Client: My target is a Phage-Barnase-EndoU-ColicinE5/D-RelE like nuclease 3 domain-containing protein, possibly just one domain: MARQIAVITKKVITLLSLSCPINTPIYIGPSNEAHMKSSHPRDFANYYPHIGLILSQPDYVGVNHKDASIEYVREFKANNDYVKVAVRIAANNYFVRSLYVLNPNRVANFINKGTLKKFDE

My starting nanobody, numbered sequentially, is: QVQLQESGGGSVQAGGSLKLSCAASGRTFSIDLMGWFRQAPGQDREFVATISRNGIADYADSVKGRFTISRDNAKNTGYLQMNSLKPEDTAVYYCAAVRTYGVFIVSGVNYWGQGTQVTVSS

Predicted starting complex, target first:
């Protein structure tokens, strides 16, 4: 049913001051996939296959303090798209909750405010 | 069942170029992503590049700007153009393919090629 597709790395924990253990698993299940597909079908079709790279090699990471989601953002330069994947704790496990292309204006605002932290070079 | 066959590996001097090919045969209609991982001696297999059926590509940061992935869906063949090669690009390059709704990580790869050696000398 649900499967592990990534881990929360030491680097992400350090950047975001998270309290979870190093390499805490990130899971995805059929209901998560169905939700992402129904919510943003074009973005899902284009970018879901790349979700492993978004989670392992993001360009930016952040925490959404409203719902405690860990947000991973990767730039796909060929398309000028920033793709966000949100990961949230549920029943003591971290699950992928959403995947979609960000509005470019929101990305600039998040970076300027420090809400998204550069993952590194 | 899908079989992947790499070609185009070899030896070059630093700054040189190589083009890898990966021909897929069998039930190829189920393949969404094609791409490459590489493995240097004593290291884990690492992601290099991937391209989806609809042409969306992604690259490891270490190869961005130097490598270009492409695919010809009619021929079921993927290509990796490797320019400005460095000694640290030396590795066995493995073609990898992932079925629809799969993800492109080592544990998610459905089909692997046998690998082709790329050697870059200074």
């Amino acid at each position: 049913m649900a499967r592990q597709i990534a881990v929360i790395t030491k680097k992400v924990i350090t950047l975001l001051s998270l309290s979870c253990p190093i390499n805490t698993p990130i899971y995805i299940g059929p209901s998560n996939e169905a939700h992402m597909k129904s919510s943003h079908p074009r973005d899902f079709a284009n970018y879901y296959p790349h979700i492993g790279l978004i989670l392992s090699q993001p360009d930016y990471v952040g925490v959404n303090h409203k719902d405690a989601s860990i947000e991973y953002v990767r730039e796909f330069k060929a398309n000028n798209d920033y793709v966000k994947v949100a990961v949230r704790i549920a029943a003591n496990n971290y699950f992928v909750r959403s995947l979609y292309v960000l509005n470019p204006n929101r990305v600039a605002n998040f970076i300027n405010k420090g809400t998204l932290k550069k993952f590194d070079e | 069942q899908v079989q992947l066959q790499e070609s185009g590996g070899g030896s070059v001097q630093a700054g040189g170029s190589l083009k890898l090919s990966c021909a897929a045969s069998g039930r190829t209609f189920s393949i969404d992503l094609m791409g490459w991982f590489r493995q240097a001696p004593g290291q884990d297999r690492e992601f290099v590049a991937t391209i989806s059926r609809n042409g969306i590509a992604d690259y490891a940061d270490s190869v961005k700007g130097r490598f270009t992935i492409s695919r010809d869906n009619a021929k079921n063949t993927g290509y990796l153009q490797m320019n400005s090669l460095k000694p640290e690009d030396t590795a066995v390059y493995y073609c990898a393919a992932v079925r629809t709704y799969g993800v492109f990580i080592v544990s998610g790869v459905n089909y692997w090629g046998q690998g082709t050696q790329v050697t870059v000398s200074s």

Where does it sit?

Consultant: Mainly across the target's helix-and-loop stretch from Asn46 to Leu53 and the strand bearing Arg74 and Phe76. All structures and binding outcomes here are computed estimates, and none has been measured. Each candidate is compared with the parent, the best design so far.

Client: The binder's CDR3 Tyr101 hydrogen-bonds to target Lys37 and rests against Phe44. How would you describe the impact of p.Tyr101Phe?

Consultant: Negative, most likely, and no reliable placement emerges. Losing the hydroxyl that meets Lys37 may matter while a bulky ring remains.

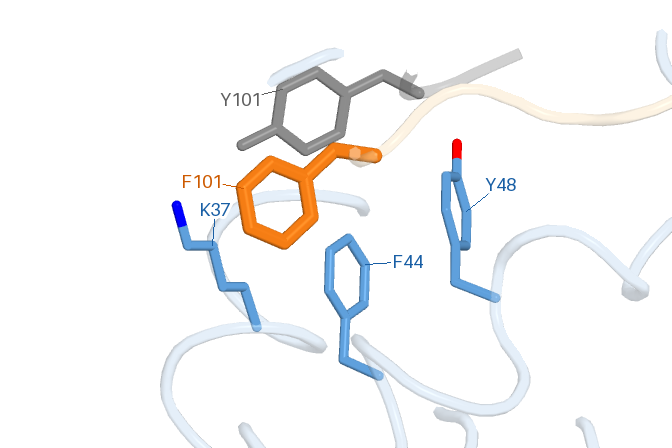
The swap p.Tyr101Phe near Lys37, Phe44 and Tyr48, with the old side chain gray, the new one orange and target residues blue. These views use one predicted model apiece and draw its polar contacts as dashes; only those that persist from model to model count as bonds in the text.

Client: My CDR1 Asp32 grazes Pro49. CDR2 Asp58 salt-bridges Arg74 and contacts Leu53 and Phe76, while CDR3 Ile105 touches Ile5 and Gly52. Would ordering p.Asp32Gln, p.Asp58Tyr and p.Ile105Phe together give me a better binder?

Consultant: No, a much worse one is predicted, with no dependable binding position. Removing the charge opposite Arg74 is a plausible cause, though no swap is isolated.

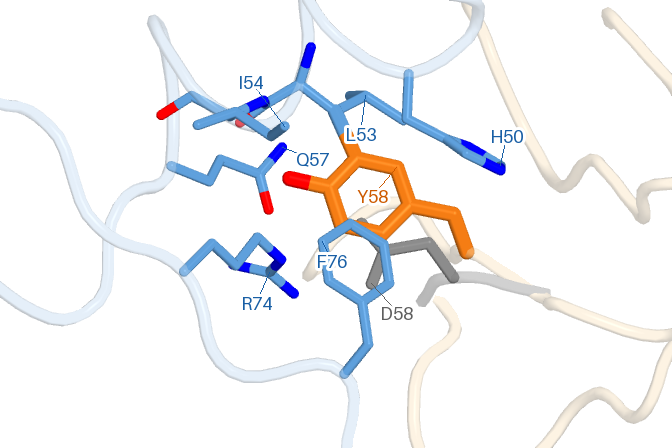
The swap p.Asp58Tyr near target Leu53, Arg74 and Phe76.

Client: My CDR2 Ile56 lies against Asn46 and Tyr47, CDR3 Val103 against Tyr48 and Ile51, and Ile105 against Ile5 and Gly52. Does combining p.Ile56Val, p.Val103Ile and p.Ile105Thr tighten the hold?

Consultant: Seemingly not; its predicted grip loosens greatly, and its placement is uncertain. Three hydrophobic contacts change size or polarity at once, perhaps spoiling a close fit.

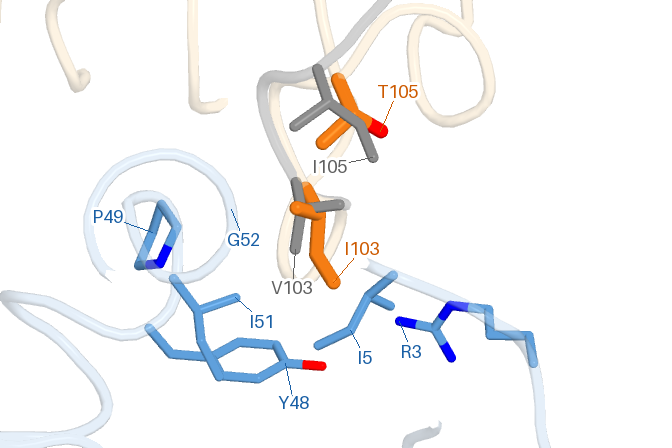
The swaps p.Val103Ile and p.Ile105Thr near target Ile5, Tyr48, Ile51 and Gly52.

Client: My Asp32 only brushes Pro49. Estimate whether p.Asp32Tyr alone improves, impairs or maintains binding.

Consultant: It likely impairs it severely, leaving no trustworthy model of the complex. So faint an original contact doesn't explain that.

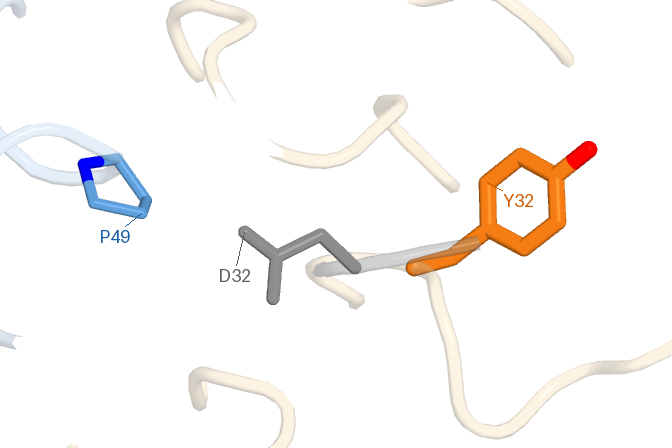
The swap p.Asp32Tyr near target Pro49.

Client: Now combine p.Asp32Tyr with p.Leu33Ile and p.Gly108Asp. My Asp32 skims Pro49, CDR1 Leu33 leans on it, and CDR3 Gly108 has no lasting contact. Is binding better, or not?

Consultant: Far better in the prediction, so this becomes the parent. Tyr32 makes no consistent contact, Ile33 still meets Pro49, and Asp108 gains a salt bridge to target Arg3. That charge pair is the likeliest explanation, but the three swaps come together.

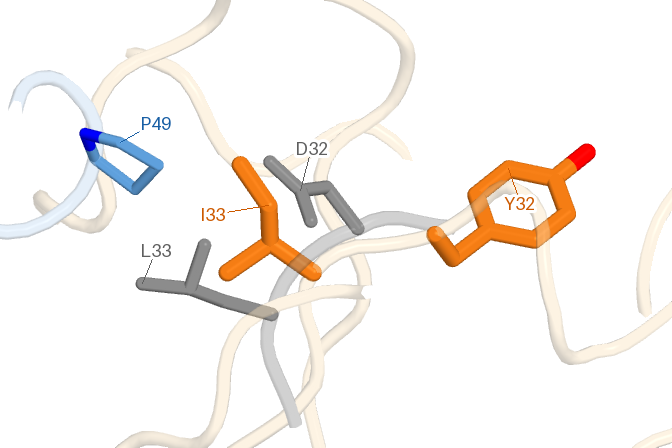
The swaps p.Leu33Ile and p.Asp32Tyr near target Pro49.

Client: In this parent, CDR2 Tyr59 hydrogen-bonds through its backbone to Arg74, Tyr101 touches Phe44, and Ile105 touches Ile5. What is the joint impact of p.Tyr59Ile, p.Tyr101Phe and p.Ile105Gln?

Consultant: Strongly negative, most likely, with no convincing fit. Polar glutamine may suit the target's Ile5 poorly, and Phe101 is already unfavorable in the starting design, but the blame can't be divided.

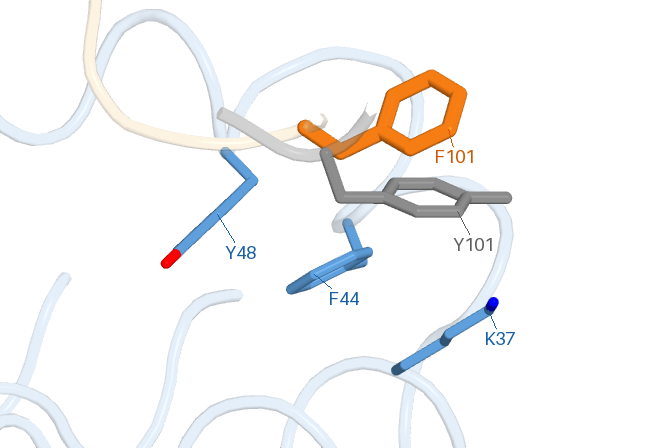
The swap p.Tyr101Phe, overlaid on the parent's pose, near target Lys37, Phe44 and Tyr48.

Client: My CDR2 Ser52 lightly touches Asn46, Pro49 and His50. Would p.Ser52Val give me a better binder?

Consultant: No, a worse one is expected. Valine does settle against Pro49 and His50, but a branched, nonpolar group may crowd a spot that suits small, polar serine.

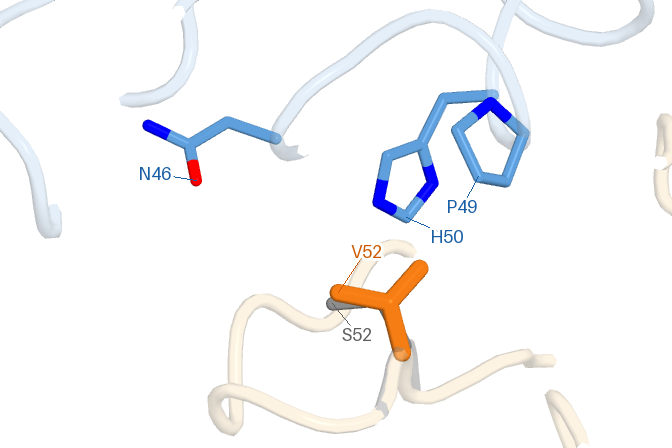
The swap p.Ser52Val near target Asn46, Pro49 and His50.

Client: My Ile33 contacts Pro49, Tyr59's backbone bonds to Arg74, and Tyr101 contacts Phe44. Does a variant with p.Ile33Ala, p.Tyr59Phe and p.Tyr101His hold on more tightly?

Consultant: Seemingly not; the modelled grip is far looser. Yet those contacts persist, His101 also touches and hydrogen-bonds to Lys37, and binder Thr50 now rests on His50. Alanine may cover Pro49 less well, but the contacts don't account for the drop.

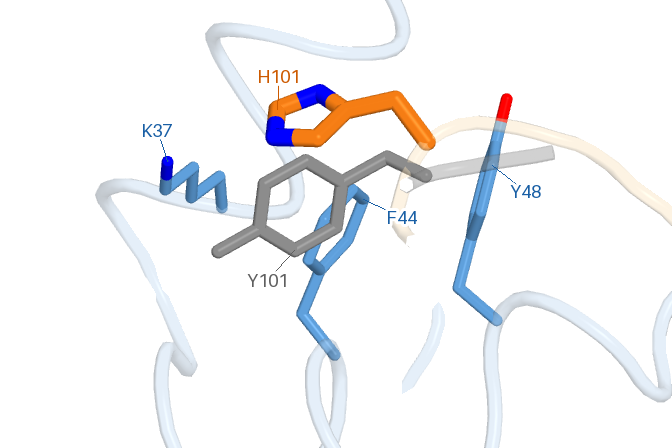
The swap p.Tyr101His near target Lys37, Phe44 and Tyr48.

Client: The parent's Tyr101 still sits against Phe44. Would you estimate that p.Tyr101Gly improves, impairs or maintains binding?

Consultant: It likely improves it, and Gly101 is carried forward. Glycine only grazes target Arg3, Glu33 and Tyr48, so the gain may come from a less crowded, more flexible loop. Evidently neither the ring nor its hydroxyl is essential in this parent.

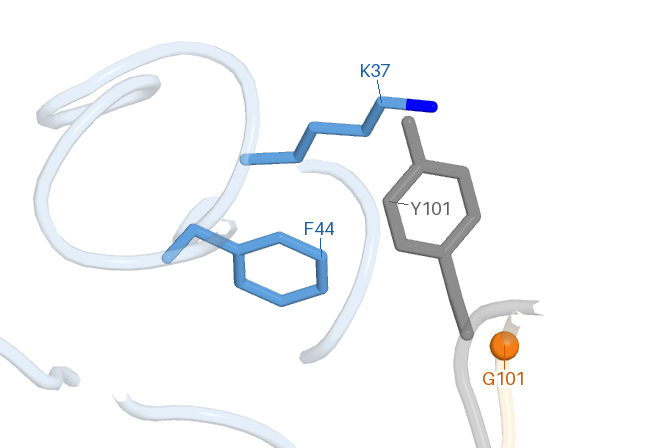
The swap p.Tyr101Gly near target Lys37 and Phe44.

Client: My Asp108 forms the salt bridge with Arg3. Is binding better after p.Asp108Pro?

Consultant: No, it's predicted to be much worse, with no reliable pose. Proline removes the charge and constrains the backbone, and either could be responsible.

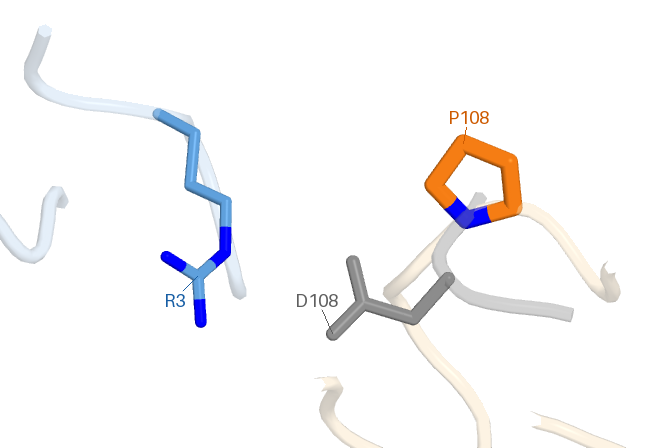
The swap p.Asp108Pro near target Arg3.

Client: And the impact of p.Asp108Gln, on that same partner of Arg3?

Consultant: Very negative, most likely, and again the binder can't be placed with confidence. Glutamine can hydrogen-bond and lacks proline's rigidity, so the two results together point to the negative charge.

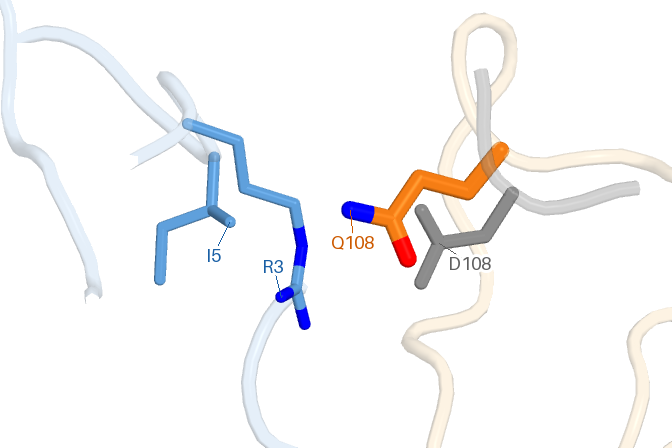
The swap p.Asp108Gln near target Arg3 and Ile5.

Client: My Tyr59 and CDR3 Phe104 make backbone hydrogen bonds to Arg74 and Pro49 respectively, and Asp108 pairs with Arg3. Should I order p.Tyr59Ala, p.Phe104Tyr and p.Asp108Ser together for a better binder?

Consultant: No, expect a far worse one, lacking a credible predicted pose. Losing the charge at 108 could be enough, so this says little about the other swaps.

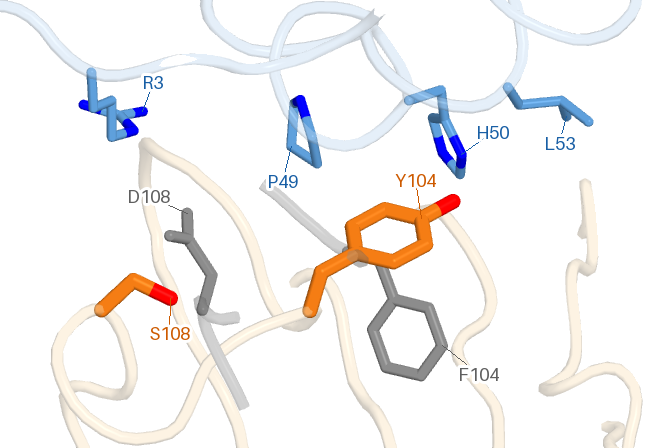
The swaps p.Phe104Tyr and p.Asp108Ser near target Arg3, Pro49, His50 and Leu53.

Client: My CDR2 Ala57 just reaches His50 and Phe76. Does the p.Ala57Tyr variant hold the target more tightly?

Consultant: Seemingly yes, by prediction, and it becomes the parent. Tyrosine lies against target Ala78, probably covering a nonpolar patch that alanine is too short to reach.

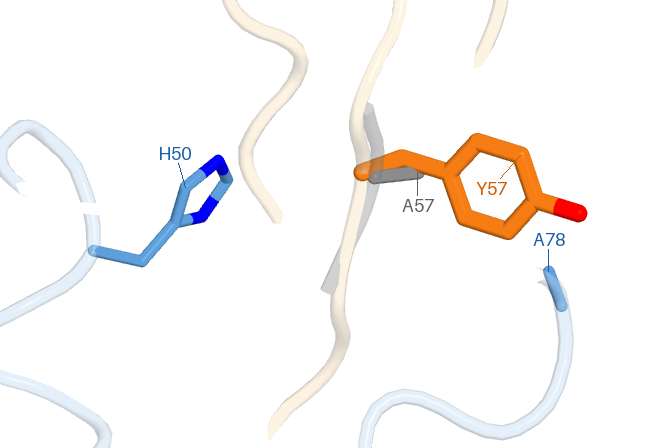
The swap p.Ala57Tyr near target His50 and Ala78.

Client: My CDR2 Asn54 hydrogen-bonds to Asn46, Asp58 pairs with Arg74 beside Leu53 and Phe76, and Asp108 pairs with Arg3. What is your estimate for p.Asn54Tyr, p.Asp58Trp and p.Asp108Trp combined?

Consultant: They likely impair binding badly, and no clear docking position emerges. Bulky aromatics replace three polar partners, presumably costing both salt bridges.

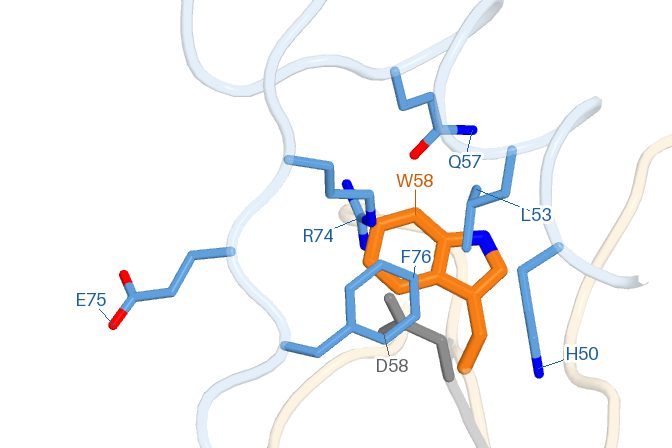
The swap p.Asp58Trp, overlaid on the parent's pose, near target Leu53, Arg74 and Phe76.

Client: My CDR2 Thr50 brushes His50, Tyr57 rests on Ala78, and Phe104 bonds to Pro49 backbone to backbone. Is binding better after p.Thr50Ser, p.Tyr57Phe and p.Phe104Leu, or not?

Consultant: Not. It's computed to be far worse. Ser50 hydrogen-bonds to His50, Phe57 still meets Ala78, Leu104 keeps the backbone bond, and binder Val103 gains contact with Pro49. These contacts leave the loss unexplained.

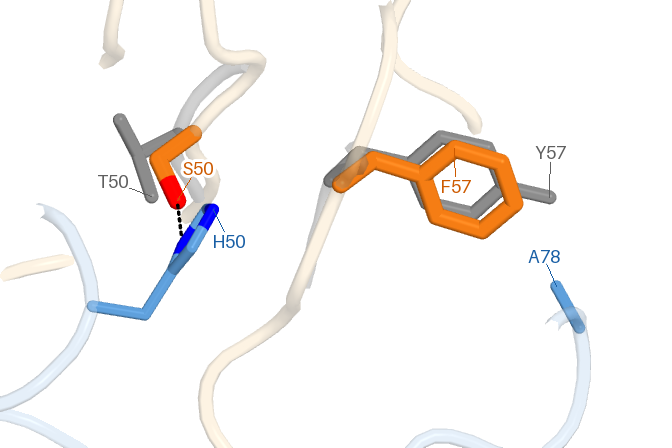
The swaps p.Tyr57Phe and p.Thr50Ser near target His50 and Ala78.

Client: Which design comes out best overall?

Consultant: The one carrying p.Asp32Tyr, p.Leu33Ile, p.Ala57Tyr, p.Tyr101Gly and p.Gly108Asp. It has a confidently modelled interface and is predicted to bind far better than the start: QVQLQESGGGSVQAGGSLKLSCAASGRTFSIYIMGWFRQAPGQDREFVATISRNGIYDYADSVKGRFTISRDNAKNTGYLQMNSLKPEDTAVYYCAAVRTGGVFIVSDVNYWGQGTQVTVSS

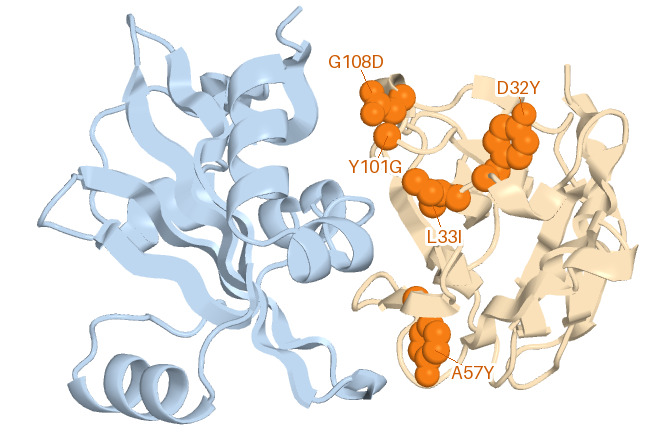
The final complex, with the target pale blue, the binder pale orange and side chains that differ from the start as orange spheres.

Client: So what does this target want from a binder?

Consultant: The predictions favor acidic partners for two target arginines: binder Asp108 for Arg3, and Asp58 with framework Asp61 for Arg74. The evidence is clearest at 108, since 58 changes only alongside other swaps and 61 is untested.

They also favor keeping the nonpolar contacts: binder Ile33 on Pro49, Phe47 on Leu53, Ile56 on Asn46, Tyr47 and His50, Val103 on Tyr48 and Ile51, and Ile105 on Ile5. Hydrogen bonds from Asn54 and the backbones of 56, 59 and 104 complete the modelled fit. Single swaps support tyrosine at 57 to reach Ala78, small serine at 52 and glycine at 101.

The predictions argue against neutralizing 108, putting valine at 52 or phenylalanine at 101, and introducing Tyr32 without its companion swaps. Avoid trusting an added contact by itself, too: several candidates gain one and are still predicted to bind worse.